# Mutations in a minibinder designed against a bacterial glutaredoxin

The surface covered on this bacterial glutaredoxin comprised a helix bearing hydrophobic and charged side chains, a serine-rich loop leading into it, and two nearby loops. A 94-residue minibinder lay across it. All structures and binding effects were calculated rather than observed experimentally.

Target sequence: MKVNVIGSHLCTDTLYALVKLKDKKIEVEFEDISSSFPSLKAFLKARENNPIYNNVKKNGGIGIPFFTLEDGTRTFELDEVLKKIMED

Starting binder: SSEALRELRRLFKSGDVEALKEFFSKYGMDLDKSEVKTLLELYKELGDKEGFVRFLHREFFGEASDSEDEFDEEEKKEARSLIEEAIRAFERRN

The two are predicted to dock like this:
């Protein structure tokens, strides 16, 4: 199973998620929004334009880490990702 | 430059959206108010706030990838008011 993670190496929740996912022997793709300014700018534009961030923005959150699974699951919740991994 | 890093640090701590937007524009980074507000939210939520400010400073002032060797340039500039000089200075750090 492959999991895409959009987050930041400066974000504690992102680092925690990466550690927990590494223990599960799955392929993790990490997209670090703080790796370059163009990467950060791309995240800012995505957050502005994509409605998946609407509840996060309404609640005052950033929207990282953000997880995408091969089955099309998109979530901000690490627990949901871990549950799906354990189903297999 | 050291002065620009201190100003960036101060601006993020202050939360002044307009001043921060002007700072980015001065250094060629055109961000609208919504984007600047999101950066301030990032600053507030990130565990490594100083790392975030230093990341932005590195991107603005052309300290190439931080995986490279450290570069020191003698800073004899009594003022870092000249944008061009600060951009080319590589001062740092270290």
């Amino acid at each position: 199973m492959k999991v895409n993670v959009i987050g930041s190496h400066l974000c504690t929740d992102t680092l925690y998620a990466l550690v927990k996912l590494k223990d599960k022997k799955i392929e993790v793709e990490f997209e670090d929004i703080s790796s370059s300014f163009p990467s950060l700018k791309a995240f800012l534009k995505a957050r502005e334009n994509n409605p998946i961030y609407n509840n996060v923005k309404k609640n005052g959150g950033i929207g990282i880490p953000f997880f995408t699974l091969e089955d099309g699951t998109r979530t901000f919740e690490l627990d949901e990702v871990l549950k799906k991994i354990m189903e297999d | 430059s050291s002065e620009a890093l201190r100003e960036l640090r101060r601006l993020f701590k202050s939360g002044d959206v307009e001043a921060l937007k002007e700072f980015f524009s001065k250094y060629g980074m055109d961000l609208d108010k919504s984007e600047v507000k999101t950066l301030l939210e990032l600053y507030k939520e990130l565990g490594d706030k100083e790392g975030f400010v230093r990341f932005l400073h590195r991107e603005f002032f052309g300290e190439a990838s931080d995986s490279e060797d450290e570069f020191d340039e003698e800073e004899k500039k009594e003022a870092r008011s000249l944008i061009e000089e600060a951009i080319r200075a590589f001062e740092r750090r270290n």

Each variant was made from, and compared with, the parent sequence, meaning the best design up to that point. Residues belong to the binder unless assigned to the target.

## T38I

T38I was predicted to be harmful. In helix 3, T38 had packed against target L44 and R47 and hydrogen-bonded to R47. Isoleucine has no hydroxyl, which may explain the loss, although the variant could not be placed reliably.

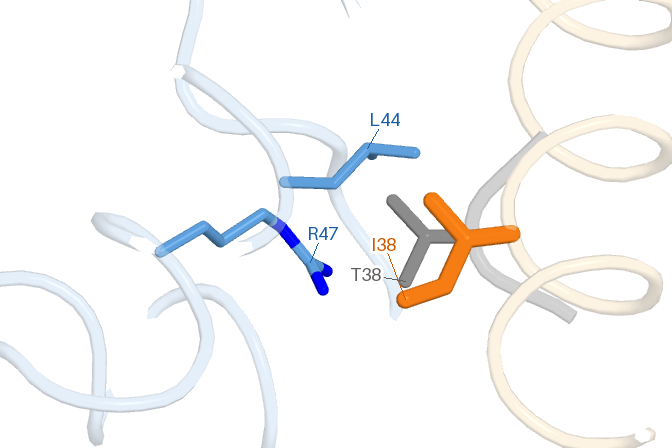
T38I near target L44 and R47, with the old side chain gray, the new one orange and target residues blue. In every panel, a dashed line is a polar contact in that particular model; some don't hold up in repeat predictions, and the text doesn't count them.

## D48E

D48E was a much poorer predicted binder. Loop residue D48 had rested on target L10 and shared a backbone hydrogen bond with it. The variant's binding mode was uncertain; with charge conserved, the longer side chain may have suited this loop poorly.

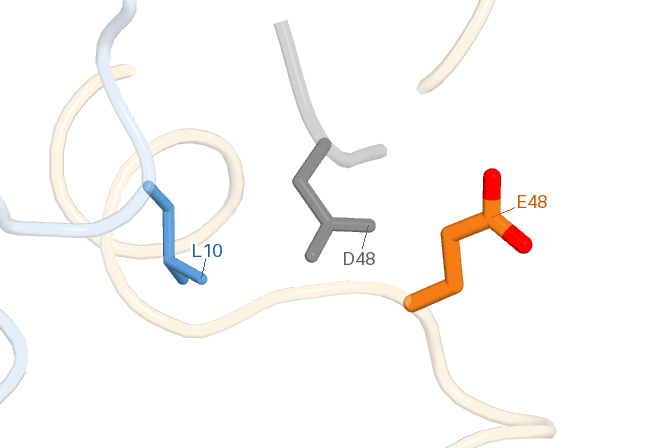
D48E beside target L10, with the variant overlaid on the earlier pose.

## F71P

F71P was predicted to improve binding and was carried forward. Neither residue at this loop position touched the target consistently, so contacts did not explain the gain. Proline may have restrained the loop.

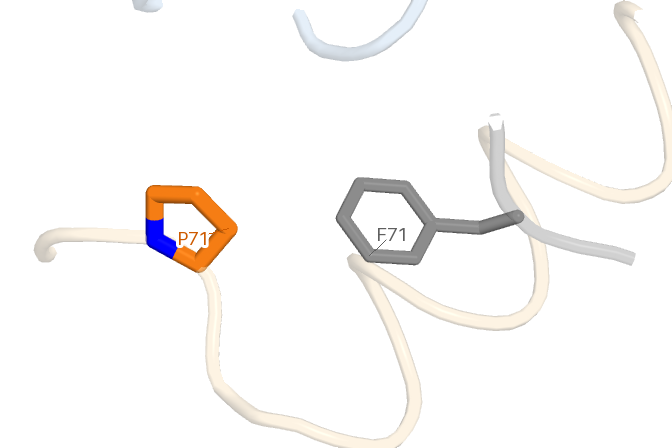
F71P, with the old binder overlaid on the new pose and no target residue close enough to draw.

## E35I/E45D/L46W/F52T

E35I/E45D/L46W/F52T brought a large predicted loss. In the parent sequence, E35 had formed a salt bridge with target K41 and touched L44, E45 had met target I62, and L46 and F52 had packed on target L10. No dependable pose emerged. Lost charge pairing, crowding by tryptophan or removal of an aromatic ring could each have contributed.

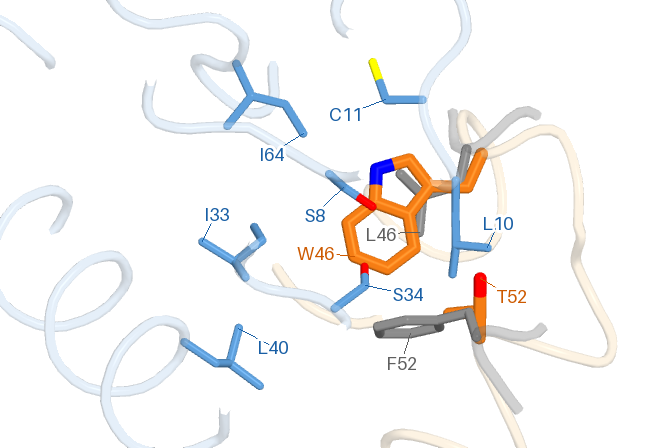
L46W and F52T around target L10, C11, I33 and L40.

## L31F/E41L/E91L

L31F/E41L/E91L was superior by the score and became the parent sequence. Loop residue 31 kept target F37 and exchanged target K41 for L44. In helix 3, L41 added target G61 to the existing I62 contact, while L91 in helix 5 newly reached target V19. Added hydrophobic packing plausibly outweighed the loss of the E35 salt bridge and of the D48 backbone bond and F52 packing at target L10. No mutation could be credited alone.

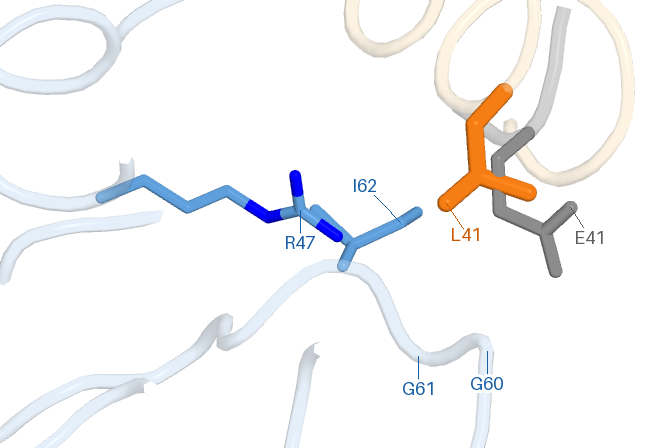
E41L near target R47, G61 and I62.

## F31H/T38V/N94Y

F31H/T38V/N94Y was predicted to impair binding severely. H31 retained target F37 but lost L44, and the terminal Y94 only grazed target T12. V38 packed as threonine had but lacked the hydrogen bond to target R47. As with T38I, the missing hydroxyl was a plausible cause, though not isolated here.

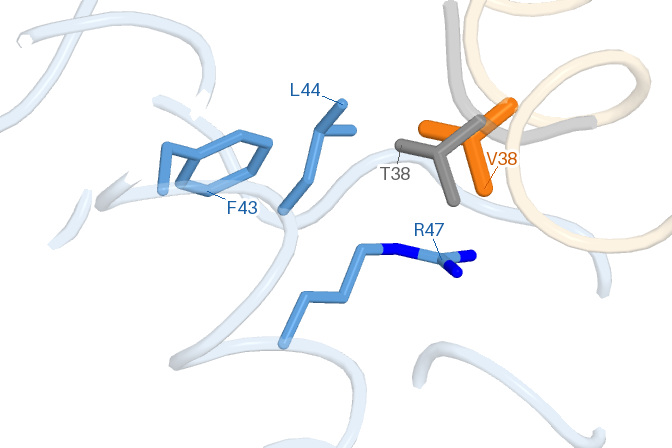
T38V beside target F43, L44 and R47.

## L41F/L56Y/E59S/F90Y

By the score, L41F/L56Y/E59S/F90Y was far inferior. L41 had packed on target G61 and I62, L56 and E59 had lain by target F37, and F90 had covered target T12, L15 and Y16. Three larger side chains may have fitted poorly, but the unresolved pose left the cause open.

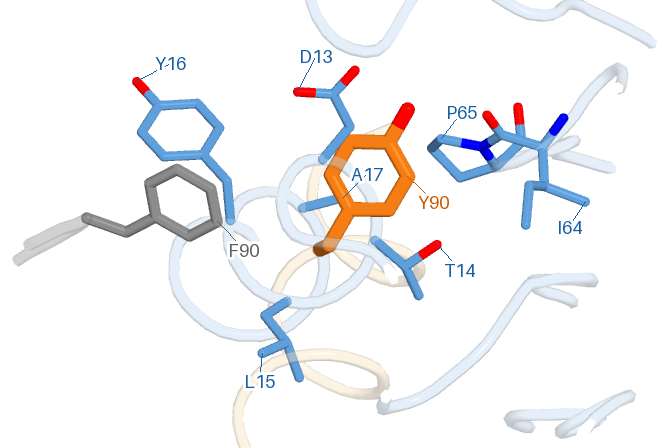
F90Y near target L15 and Y16, with the variant overlaid on the earlier pose.

## L56Q

L56Q alone was predicted to be very harmful. L56, in helix 4, had only brushed target F37 and L40, and the variant had no reliable placement. Such light contact suggested that leucine mattered instead for the binder's own packing, which a polar amide could disturb.

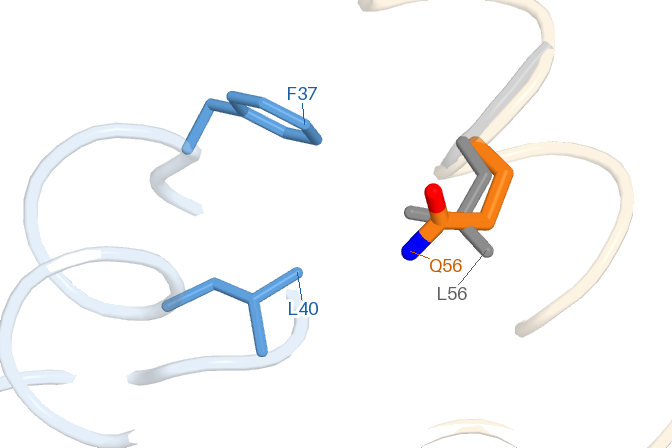
L56Q near target F37 and L40.

## F31H/F90Y/R93N

F31H/F90Y/R93N gave a large predicted loss. H31 touched target F37 and K41 but again missed L44. Y90 lost phenylalanine's packing on target T12, L15 and Y16, and residue 93 made no stable contact in either form. Greater polarity at 31 or 90 may have weakened these largely hydrophobic contacts.

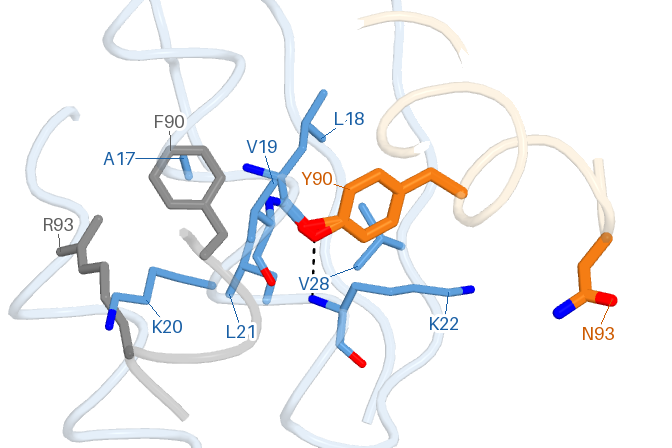
F90Y and R93N near target L18, V19 and K22, with the old binder overlaid on the new pose.

## E59V/I83T

E59V/I83T was a better predicted binder and replaced the parent sequence. V59 kept the contact with target F37, perhaps suiting its ring better than a carboxylate had. In helix 5, residue 83 moved from target H9 to F30, and L82 took up H9. The E35 salt bridge to target K41 also returned. The two mutations' contributions were not separated.

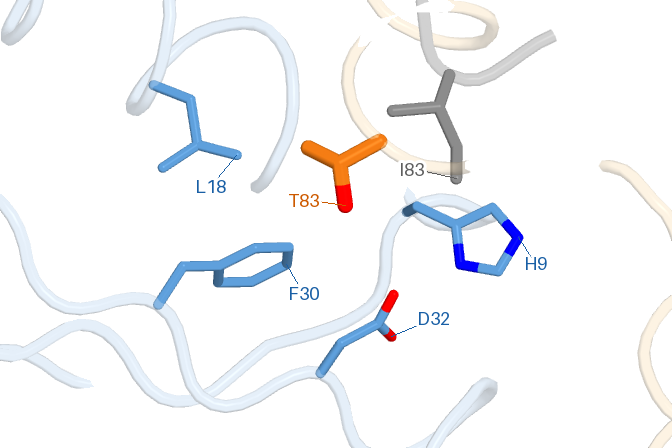
I83T near target H9, F30 and D32, with the old binder overlaid on the new pose.

## S25K/G47S/D69G

S25K/G47S/D69G was predicted to be harmless but no better, and was not kept. S47 preserved glycine's backbone bond with target L10 and added a hydrogen bond to that residue's backbone, without net benefit in this combination. Residue 25 stayed off the interface, and G69 gave up a marginal contact with target P38.

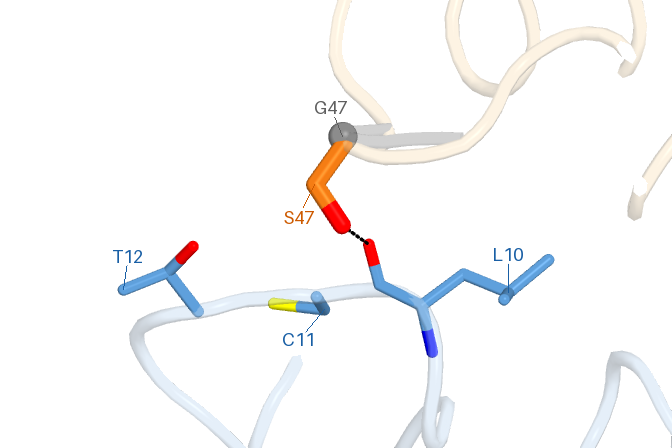
G47S beside target L10, C11 and T12.

## F31E/P71F

Binding was predicted to suffer with F31E/P71F. F31 had packed on target F37, K41 and L44, whereas E31 only skimmed L44, consistent with a carboxylate suiting this patch poorly. Restoring F71 removed a contact that P71 had by then made with target P38, and the E35 salt bridge disappeared. Either mutation could have been responsible.

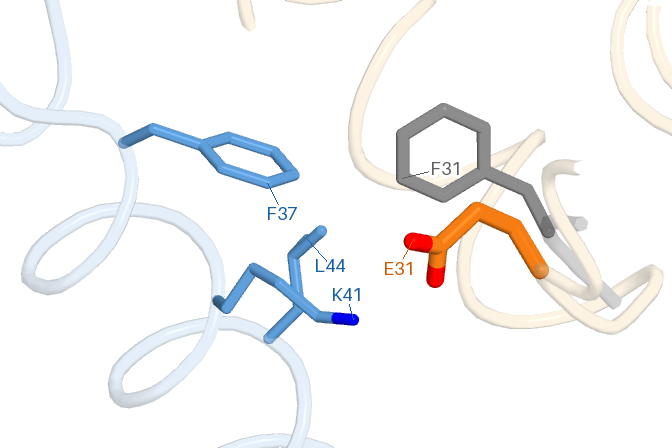
F31E near target F37, K41 and L44.

## A4L

A4L left predicted binding essentially unchanged and was set aside. This helix 1 position had no consistent target contact before or after. Elsewhere, F60 gained target F37, while F31 and E35 lost their contacts with target K41.

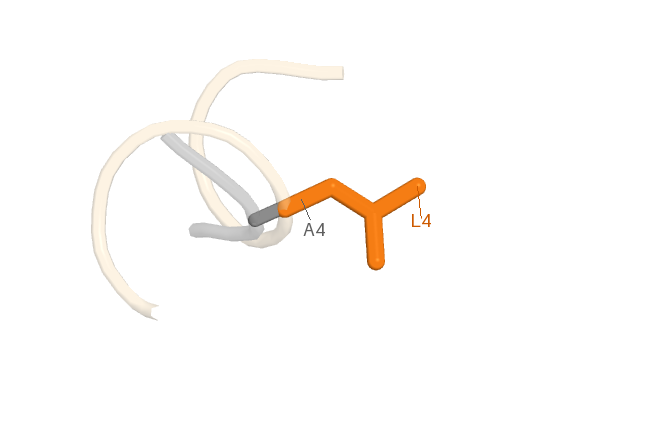
A4L, with no target residue close enough to draw.

## F31I/D32E/E35F/E68D

F31I/D32E/E35F/E68D was a poorer predicted binder. I31 held none of phenylalanine's contacts, and residue 68 traded target K41 for a faint touch on P38. F35 packed on target L44, K45 and E48 but could form no salt bridge. Positions 32 and 35 no longer placed negative charge near target E48, yet that relief apparently did not offset the losses.

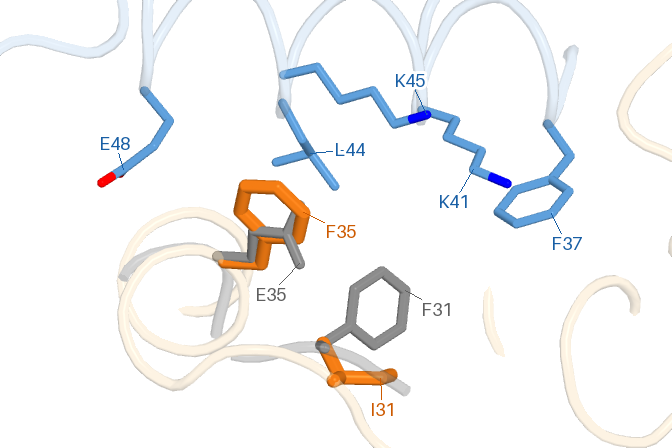
E35F and F31I along target F37, K41, L44, K45 and E48.

## F31Y/L46V/F55L

F31Y/L46V/F55L was predicted to impair binding greatly. F31 had spanned target F37, K41 and L44, L46 had covered target L10 and C11, and F55 had lain along target S34, S35 and S36. Smaller residues at 46 and 55 may have left gaps, but the pose was too uncertain to tell.

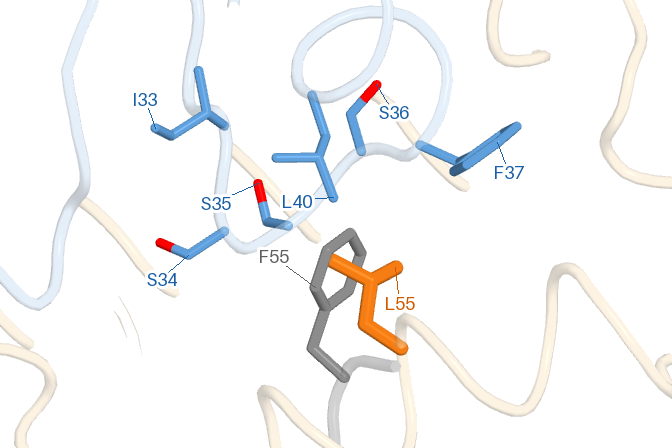
F55L beside target S34, S35, S36 and L40.

## S14A/S65G/S67A/A79S

S14A/S65G/S67A/A79S produced a predicted gain and was retained. Loop residue 67 went from grazing target F37 and P38 to packing on F37 and K41, and nearby A64 gained a backbone hydrogen bond with target F37. In helix 5, S79 used its new hydroxyl to bond with target S35. Residue 14 remained off the interface and residue 65 marginal. Closer loop seating and the new bonds may have acted together.

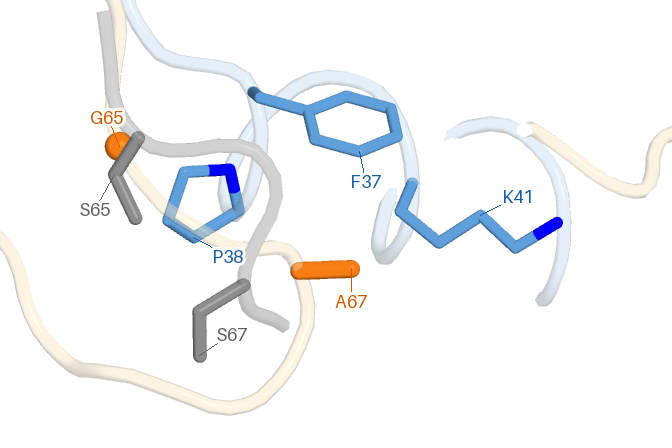
S67A and S65G near target F37, P38 and K41.

## Final design and target preferences

The best design combined F71P, L31F/E41L/E91L, E59V/I83T and S14A/S65G/S67A/A79S. It was a far better predicted binder than the start, with a confidently modelled interface.

Final binder: SSEALRELRRLFKAGDVEALKEFFSKYGMDFDKSEVKTLLLLYKELGDKEGFVRFLHRVFFGEAGDAEDEPDEEEKKESRSLTEEAIRAFLRRN

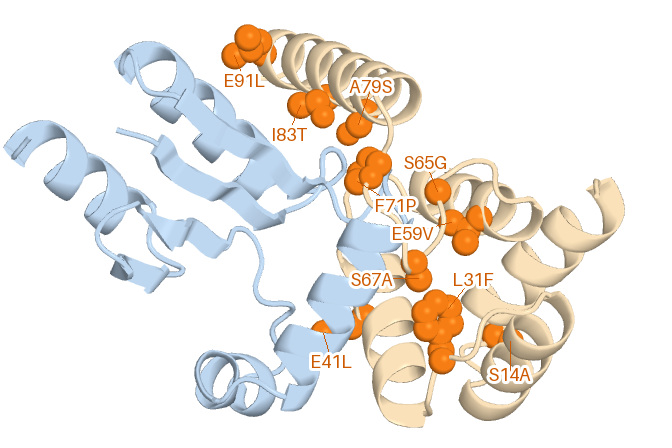
The final complex, with the target pale blue, the binder pale orange and side chains differing from the start as orange spheres.

The predictions favored hydrophobic cover across the site: F31, V59 and A67 on target F37, L41 and L42 on target I62, L46 on target L10 and C11, and F55 along the target's serine-rich loop. Helix 5 extended this cover, with F90 on target L15 and Y16 and L91 on target V19. The favored polar partners were threonine at 38 for target R47, glutamate at 35 for target K41 and serine at 79 for target S35, alongside backbone bonds from G47 and A64.

Single mutations argued against isoleucine at 38, glutamate at 48 and glutamine at 56, and for proline over phenylalanine at 71. Every variant replacing F31, L46, F55 or F90 also fared worse, though always with other mutations present. More tentatively, then, the predictions favored keeping those side chains, and avoiding added polarity at 31 and 90 or smaller residues at 46 and 55.